User: The target is the RAB6-interacting golgin from Saliceae, or possibly one domain of it. How does this 72-residue minibinder sit on it?

Target: MDGKLVAMRNSPGAAKRKDGKLRDRKLSRSIKKVRADIVEIRKGQKRIKEGQKEVREKFEEISKEAAKLKEETDLISEQSAANQARLDLMFQIVKARSENDTAKDAVLTQTLRELMANQVLSKSKVPDEKKEED

Starting design: SDRREIAYRLFSNLRNANQGEKSKIRPILRRAPSDDPDGSSDEVVVDAARIFREKISAIMDKITRIVLTPLD

Folding the sequences together gives this model.
């Protein structure tokens, strides 16, 4: 069984034109392949960009919830410290009263009144509105 | 009567409650039944601590009014 089924006609002009035309077809296919590869690269870049956007959006959501949780934790810590300071002051007032130290009682009681007045002002303010002024 | 002693007991109880409830709540709150156990658990702990702080602050305000009221 012979694999040579096609007798080739070799004329000098036809052989030159066939070689040049074959080389042009190989170059054209190579260019088309490079263009197709560039298209696939651009599609990949678009998918990466879309994925980066989704990750950024999820990160922003998580960051907002974490900031809210931290703000609430900070408020709890601040109020616990304020409660402790108020307790310490009330211990001192009761001690001064039990010792009949009227001058110390008056000073400490006024201090407690001022502390409560400032604490009421802080409670009435919206957490998102901060005093930034002078 | 012994107003000093009564006040010291109340203040000590409030101080202990203010400091200790976080330690007592934490193990219970970490067993939250949420499908998102780590993220959900943190919110539950903070919510419980906020409610407890509000209760302590209310008691503190009542006692402060008593302390600020002049004695006979």
């Amino acid at each position: 069984m012979d694999g040579k089924l096609v007798a080739m006609r070799n004329s000098p002009g036809a052989a030159k034109r066939k070689d040049g035309k074959l080389r042009d077809r190989k170059l054209s296919r190579s260019i088309k392949k490079v263009r197709a590869d560039i298209v696939e690269i651009r599609k990949g870049q678009k998918r990466i960009k879309e994925g980066q956007k989704e990750v950024r959006e999820k990160f922003e959501e998580i960051s907002k919830e974490a900031a809210k949780l931290k703000e609430e934790t900070d408020l709890i810590s601040e109020q616990s410290a304020a409660n402790q300071a108020r307790l310490d002051l009330m211990f001192q007032i009761v001690k001064a009263r039990s010792e009949n130290d009227t001058a110390k009682d008056a000073v400490l009681t006024q201090t407690l009144r001022e502390l409560m007045a400032n604490q009421v002002l802080s409670k009435s303010k919206v957490p998102d509105e901060k005093k930034e002024e002078d | 009567s012994d107003r000093r002693e009564i006040a010291y007991r109340l203040f000590s109880n409030l101080r202990n409650a203010n400091q200790g409830e976080k330690s007592k709540i934490r193990p219970i709150l970490r067993r939250a039944p949420s499908d998102d156990p780590d993220g959900s658990s943190d919110e539950v702990v903070v919510d419980a601590a906020r409610i407890f702080r509000e209760k302590i602050s209310a008691i503190m305000d009542k006692i402060t009014r008593i302390v600020l009221t002049p004695l006979d």

Reply: All structures and binding outcomes here are computed predictions, not assay results. Two binder helices lie against a helical stretch of the target. On the first, Y8, F11 and L14 cover a hydrophobic patch around target L87, M90, F91 and V94. The second runs from D42, beside target L69, to L68, against target L112 and R113. This design is the first template.

User: What do the binder mutations Y8→N and R15→Y do together?

Reply: Y8 rests on target F91 and V94, while R15 grazes target Q84, L87 and F91. Predicted affinity is about the same, so the template stays. The variant's pose is too uncertain to explain why.

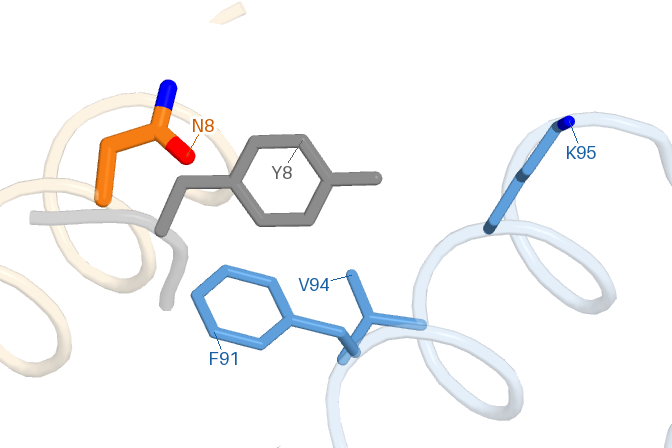
Y8→N near target F91, V94 and K95, with the variant overlaid on the earlier pose, the old side chain gray, the new one orange and target residues blue. Throughout, dashed lines are the polar contacts of just the one model drawn; only those that persist from model to model count as bonds in the text.

User: What about E43→R?

Reply: E43 only brushes target L69. The mutation is predicted to improve binding and enters the template. R43 packs on L69 and forms salt bridges with target E65 and E72. Matching that acidic patch probably outweighs repulsion from nearby target K68.

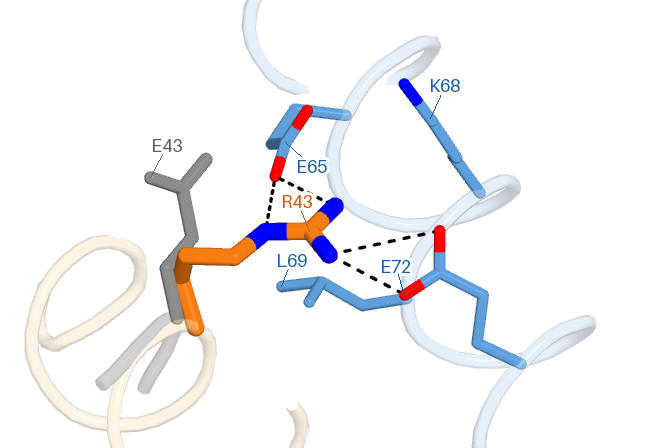
E43→R with target E65, K68, L69 and E72.

User: And V67→I?

Reply: V67 sits against target M90 and I93, and its backbone hydrogen-bonds to target R97. Predicted affinity holds level, and valine stays. Isoleucine makes the same contacts while a little packing is lost elsewhere, so the added carbon seems to offer nothing.

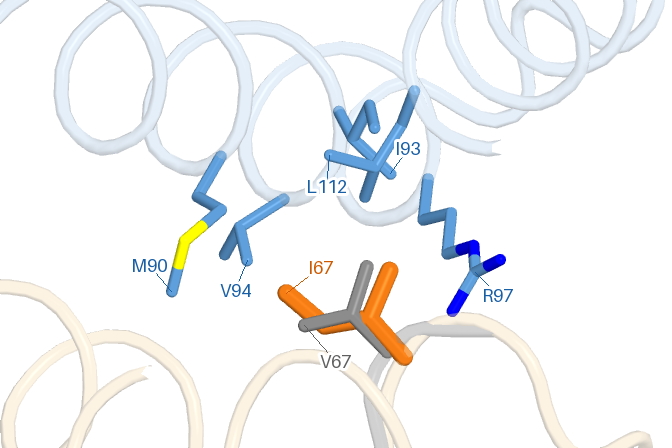
V67→I with target M90, I93, V94, R97 and L112.

User: How do R50→Q and M60→Q fare?

Reply: R50 skims target E72 and I76, and M60 nestles among target N83, R86, L87 and M90. This variant is expected to be a weaker binder and is dropped. It has no reliable pose. A polar amide may suit the partly hydrophobic pocket around binder position 60 poorly, though either mutation could be responsible.

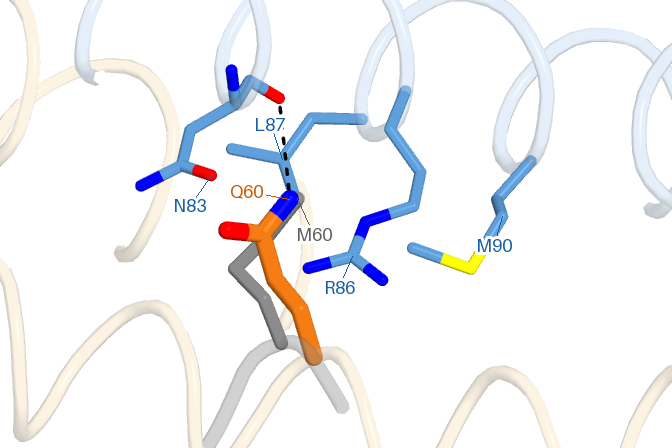
M60→Q with target N83, R86, L87 and M90.

User: What happens with L68→F?

Reply: L68 leans on target L112 and R113. Predicted affinity falls sharply, so leucine stays. The rigid ring may be hard to accommodate in this template, but without a trustworthy pose that is a guess.

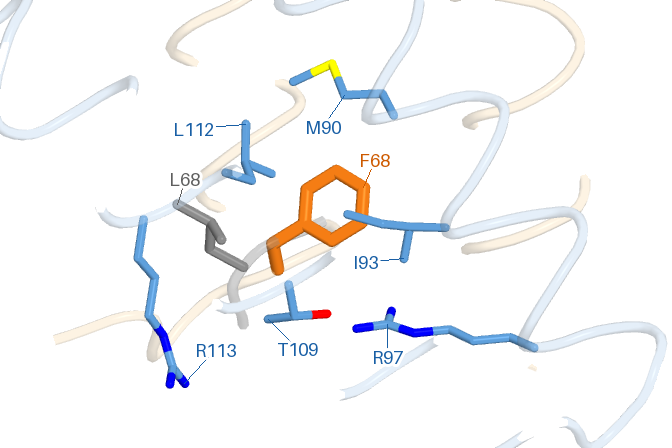
L68→F with target M90, I93, R97, T109, L112 and R113.

User: Suppose F11→L, R53→S and L71→Q come together.

Reply: F11 touches target L87, M90, F91 and V94, R53 lies on target Q79, and L71 is in a loop with no lasting contact. The variant is more likely to bind, by the model, and becomes the template. L11 keeps all but V94, S53 makes only faint contact, and Q71 remains free. Binder S57 shifts its hydrogen bond from target N83 to Q79. Smaller side chains may let the helices settle better, but no mutation can be singled out.

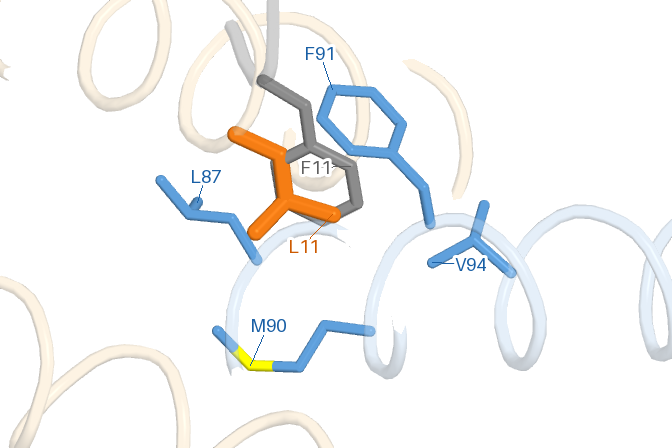
F11→L with target L87, M90, F91 and V94.

User: What about R50→K with M60→L?

Reply: R50 now forms a salt bridge with target E72, and M60 contacts target N83, R86 and L87. Predicted affinity rises, and both mutations are carried forward. K50 gives up the bridge to lie on target I76, while L60 also reaches target M90, which binder V67 leaves. Better hydrophobic fit is a plausible reason, at either position or both.

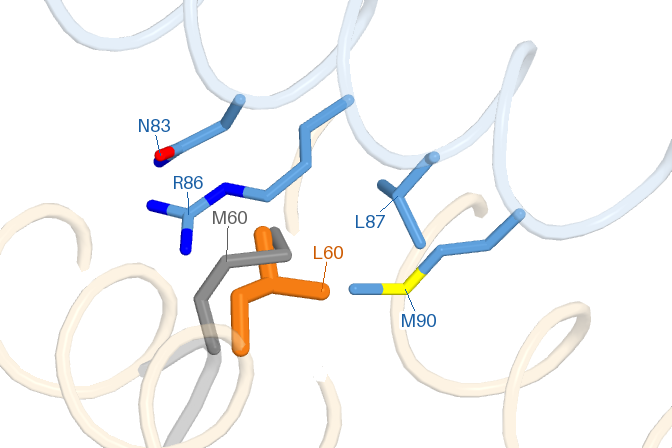
M60→L with target N83, R86, L87 and M90.

User: And R15→E with I56→V?

Reply: R15 rests on target F91, and I56 on target N83. Predicted binding is essentially unchanged, as is the template. E15 keeps F91 and hydrogen-bonds to target Q84, but sits near the like-charged target D88, while the shorter V56 hardly reaches N83. Gains and losses may cancel.

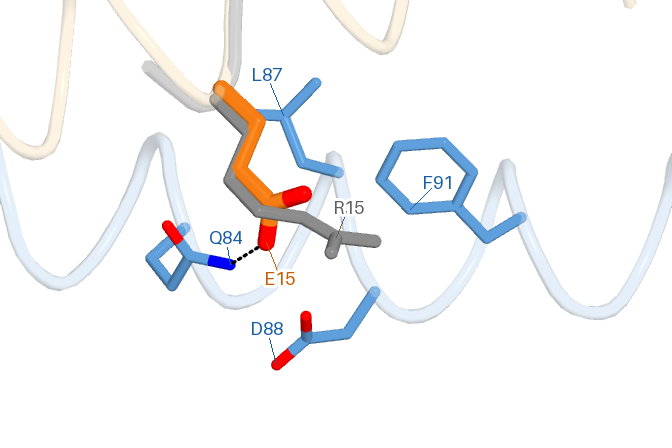
R15→E with target Q84, L87, D88 and F91.

User: How about Y8→F and L11→Q?

Reply: Y8 covers target F91 and V94, and L11 meets target M90 and F91. The pair is predicted to impair binding severely and is discarded. F8 keeps tyrosine's packing, while Q11 puts an amide among target L87, M90 and F91. Burying a polar group there is the likelier cause, although it is not tested alone.

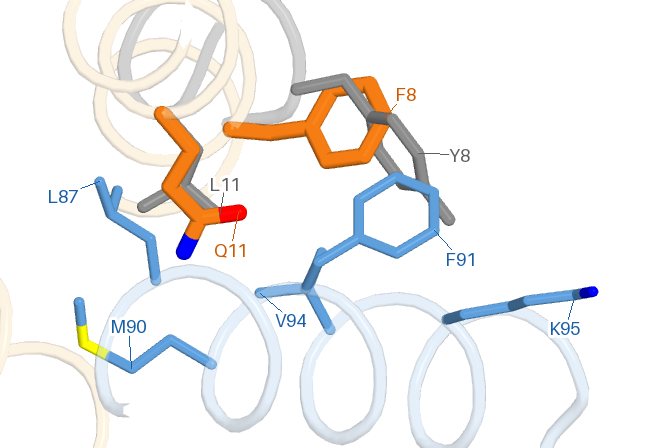
L11→Q and Y8→F with target L87, M90, F91, V94 and K95.

User: What does N18→Q do?

Reply: N18 hydrogen-bonds to target N83 and to S80, including its backbone. The variant is less likely to bind, by the model, so asparagine stays. Q18 holds S80 but loses N83, and binder I25 leaves target T73 and I76. The longer side chain may nudge the helix out of place.

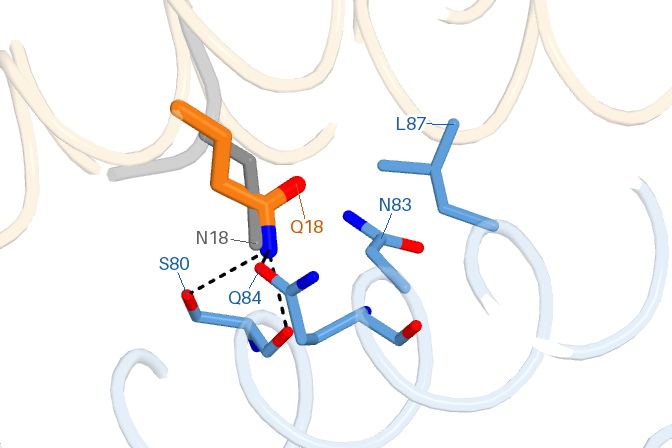
N18→Q with target S80, N83, Q84 and L87.

User: What if N18→Q comes with Y8→L and L29→E?

Reply: Besides N18's hydrogen bonds, this involves Y8 on target F91 and V94, and L29 on target T73 and D74. Predicted affinity falls, and the template stands. L8 keeps the same partners, and E29 trades D74 for a hydrogen bond to target S77. Q18 again misses N83, and binder I25 again leaves target I76, so N18→Q may be enough to explain the decline.

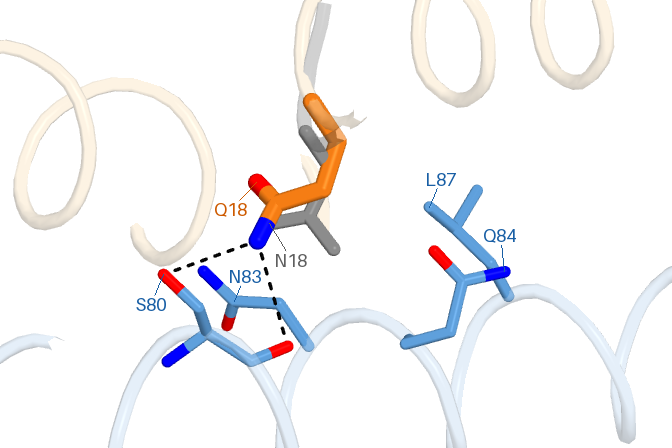
N18→Q in the combined variant, with target S80, N83, Q84 and L87.

User: And S12→A with E54→Y?

Reply: S12 just reaches target F91, and E54 grazes target Q79. Predicted affinity hardly moves, and neither is kept. A12 remains marginal and Y54 finds no steady partner, suggesting both lie at the fringe of the interface.

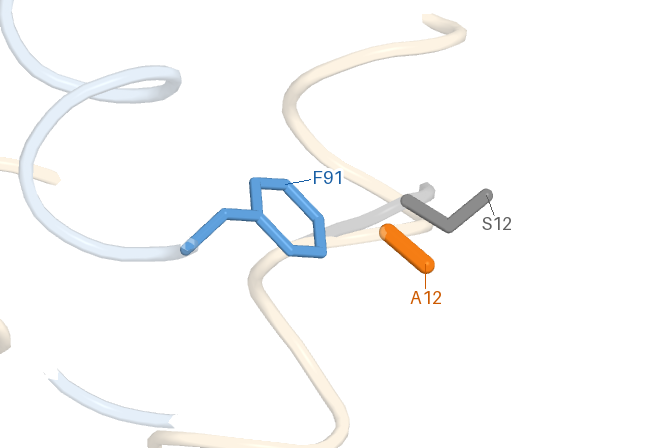
S12→A with target F91.

User: What about E21→V and G39→L?

Reply: Neither old residue touches the target consistently. This variant is expected to be a stronger binder and becomes the template. L39 packs against target I62, E65, A66 and L69, while V21 brushes target I76 and S80. The new hydrophobic contact at position 39 probably matters more, though it is not isolated. Binder N18 loses its bond to target N83 here too, so that bond seems dispensable.

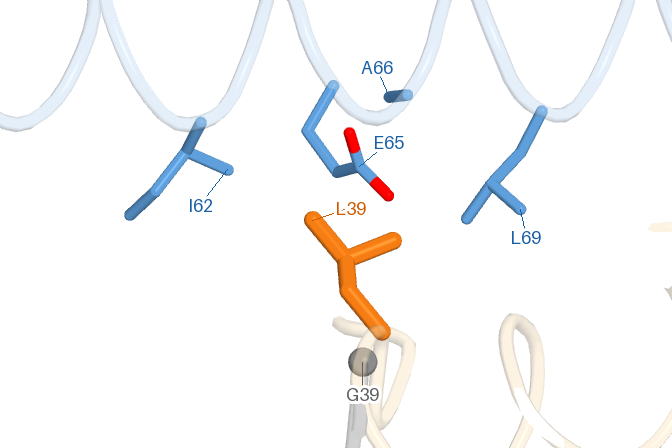
G39→L with target I62, E65, A66 and L69.

User: How does L68→F do on this template, paired with P70→S?

Reply: L68 now contacts target T109, L112 and R113, and P70 sits in a loop without a steady partner. Predicted binding is about level, so neither is adopted. F68 keeps leucine's contacts, and S70 hydrogen-bonds to target R97. The ring is tolerated this time, perhaps because serine loosens the loop or because the template has changed.

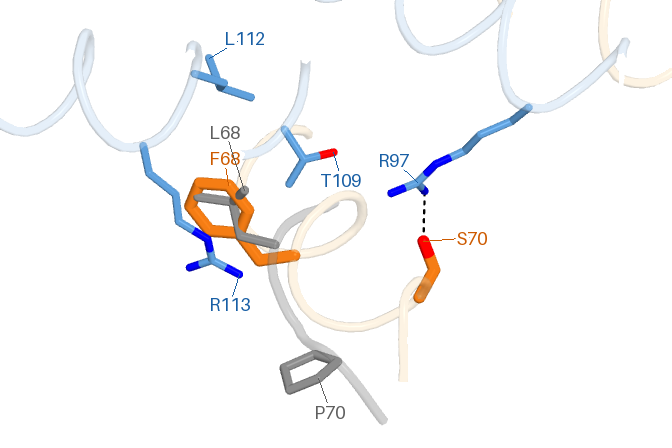
L68→F and P70→S with target R97, T109, L112 and R113.

User: And A32→L?

Reply: A32, in a loop, has no regular target contact. The variant is about as likely to bind, by the model, and alanine stays. L32 reaches target L69 and K70, but binder I28 leaves target T73 and binder L39 leaves target I62. Packing seems to be relocated more than added.

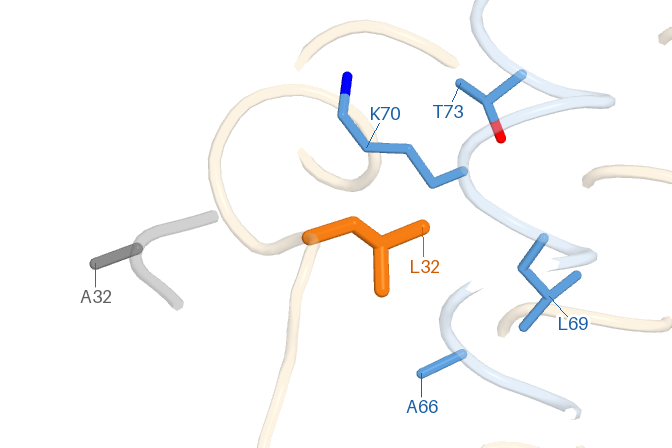
A32→L with target A66, L69, K70 and T73, the old binder overlaid on the new pose.

User: What does R15→E do alone?

Reply: R15 still lies on target F91. Predicted affinity is much the same, and arginine remains. E15 keeps that packing and again bonds to target Q84 beside the acidic D88. Either charge seems acceptable here.

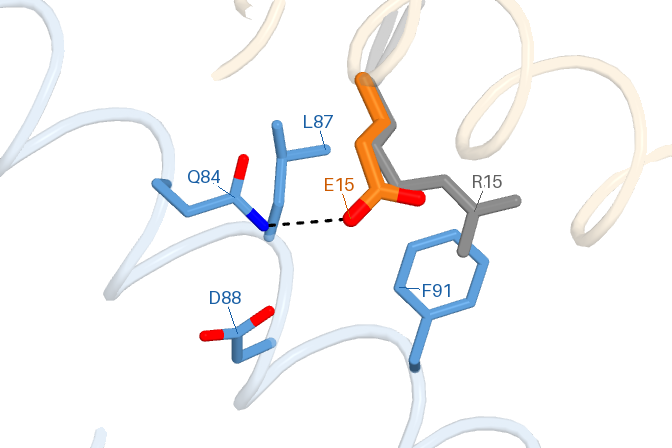
R15→E alone, with target Q84, L87, D88 and F91.

User: And D42→N?

Reply: D42 has only a glancing contact with target L69. The model predicts no real change in binding, so the template is retained. N42 is equally peripheral, which suggests the charge matters little.

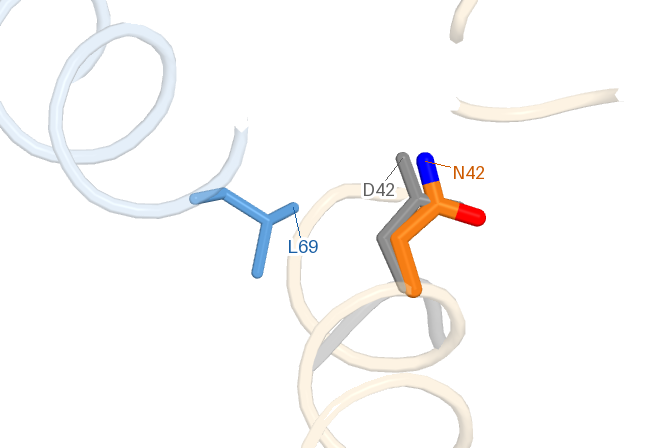
D42→N with target L69.

User: Which design is best overall?

Reply: The one carrying F11→L, E21→V, G39→L, E43→R, R50→K, R53→S, M60→L and L71→Q. It is expected to be a far stronger binder than the start, and its interface is modelled with confidence.

Final design: SDRREIAYRLLSNLRNANQGVKSKIRPILRRAPSDDPDLSSDRVVVDAAKIFSEKISAILDKITRIVLTPQD

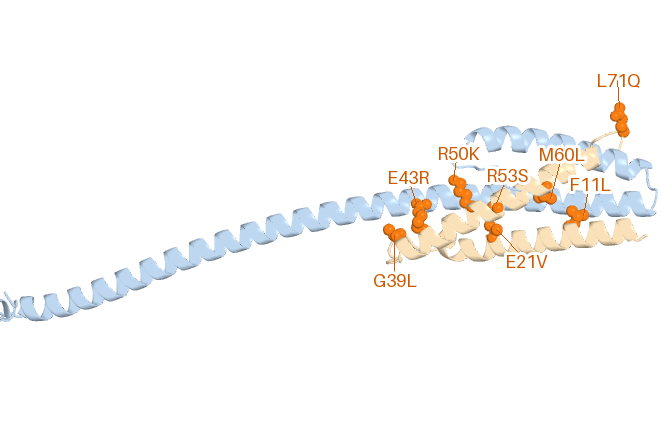
The final complex, with the target pale blue, the binder pale orange and side chains that differ from the start as orange spheres.

User: What does this target want from a binder?

Reply: The predictions favor hydrophobic cover for target L87, M90, F91 and V94, supplied by binder Y8 and leucines at 11, 14 and 60. They favor extending that cover with binder L39 near target I62 and L69, while V67 and L68 hold the other end around target I93 and L112.

Among the binder's polar residues, they favor arginine at 43 facing target E65 and E72, and the short asparagine at 18 beside target S80. Binder D61 also keeps its salt bridges with target R86 and K123, though it is never varied.

They argue against glutamine at binder position 18 and, less directly, at 11 and 60. Phenylalanine at 68 is risky and depends on context, while the mutations tried at 12, 15, 32, 42 and 54 bring no predicted gain.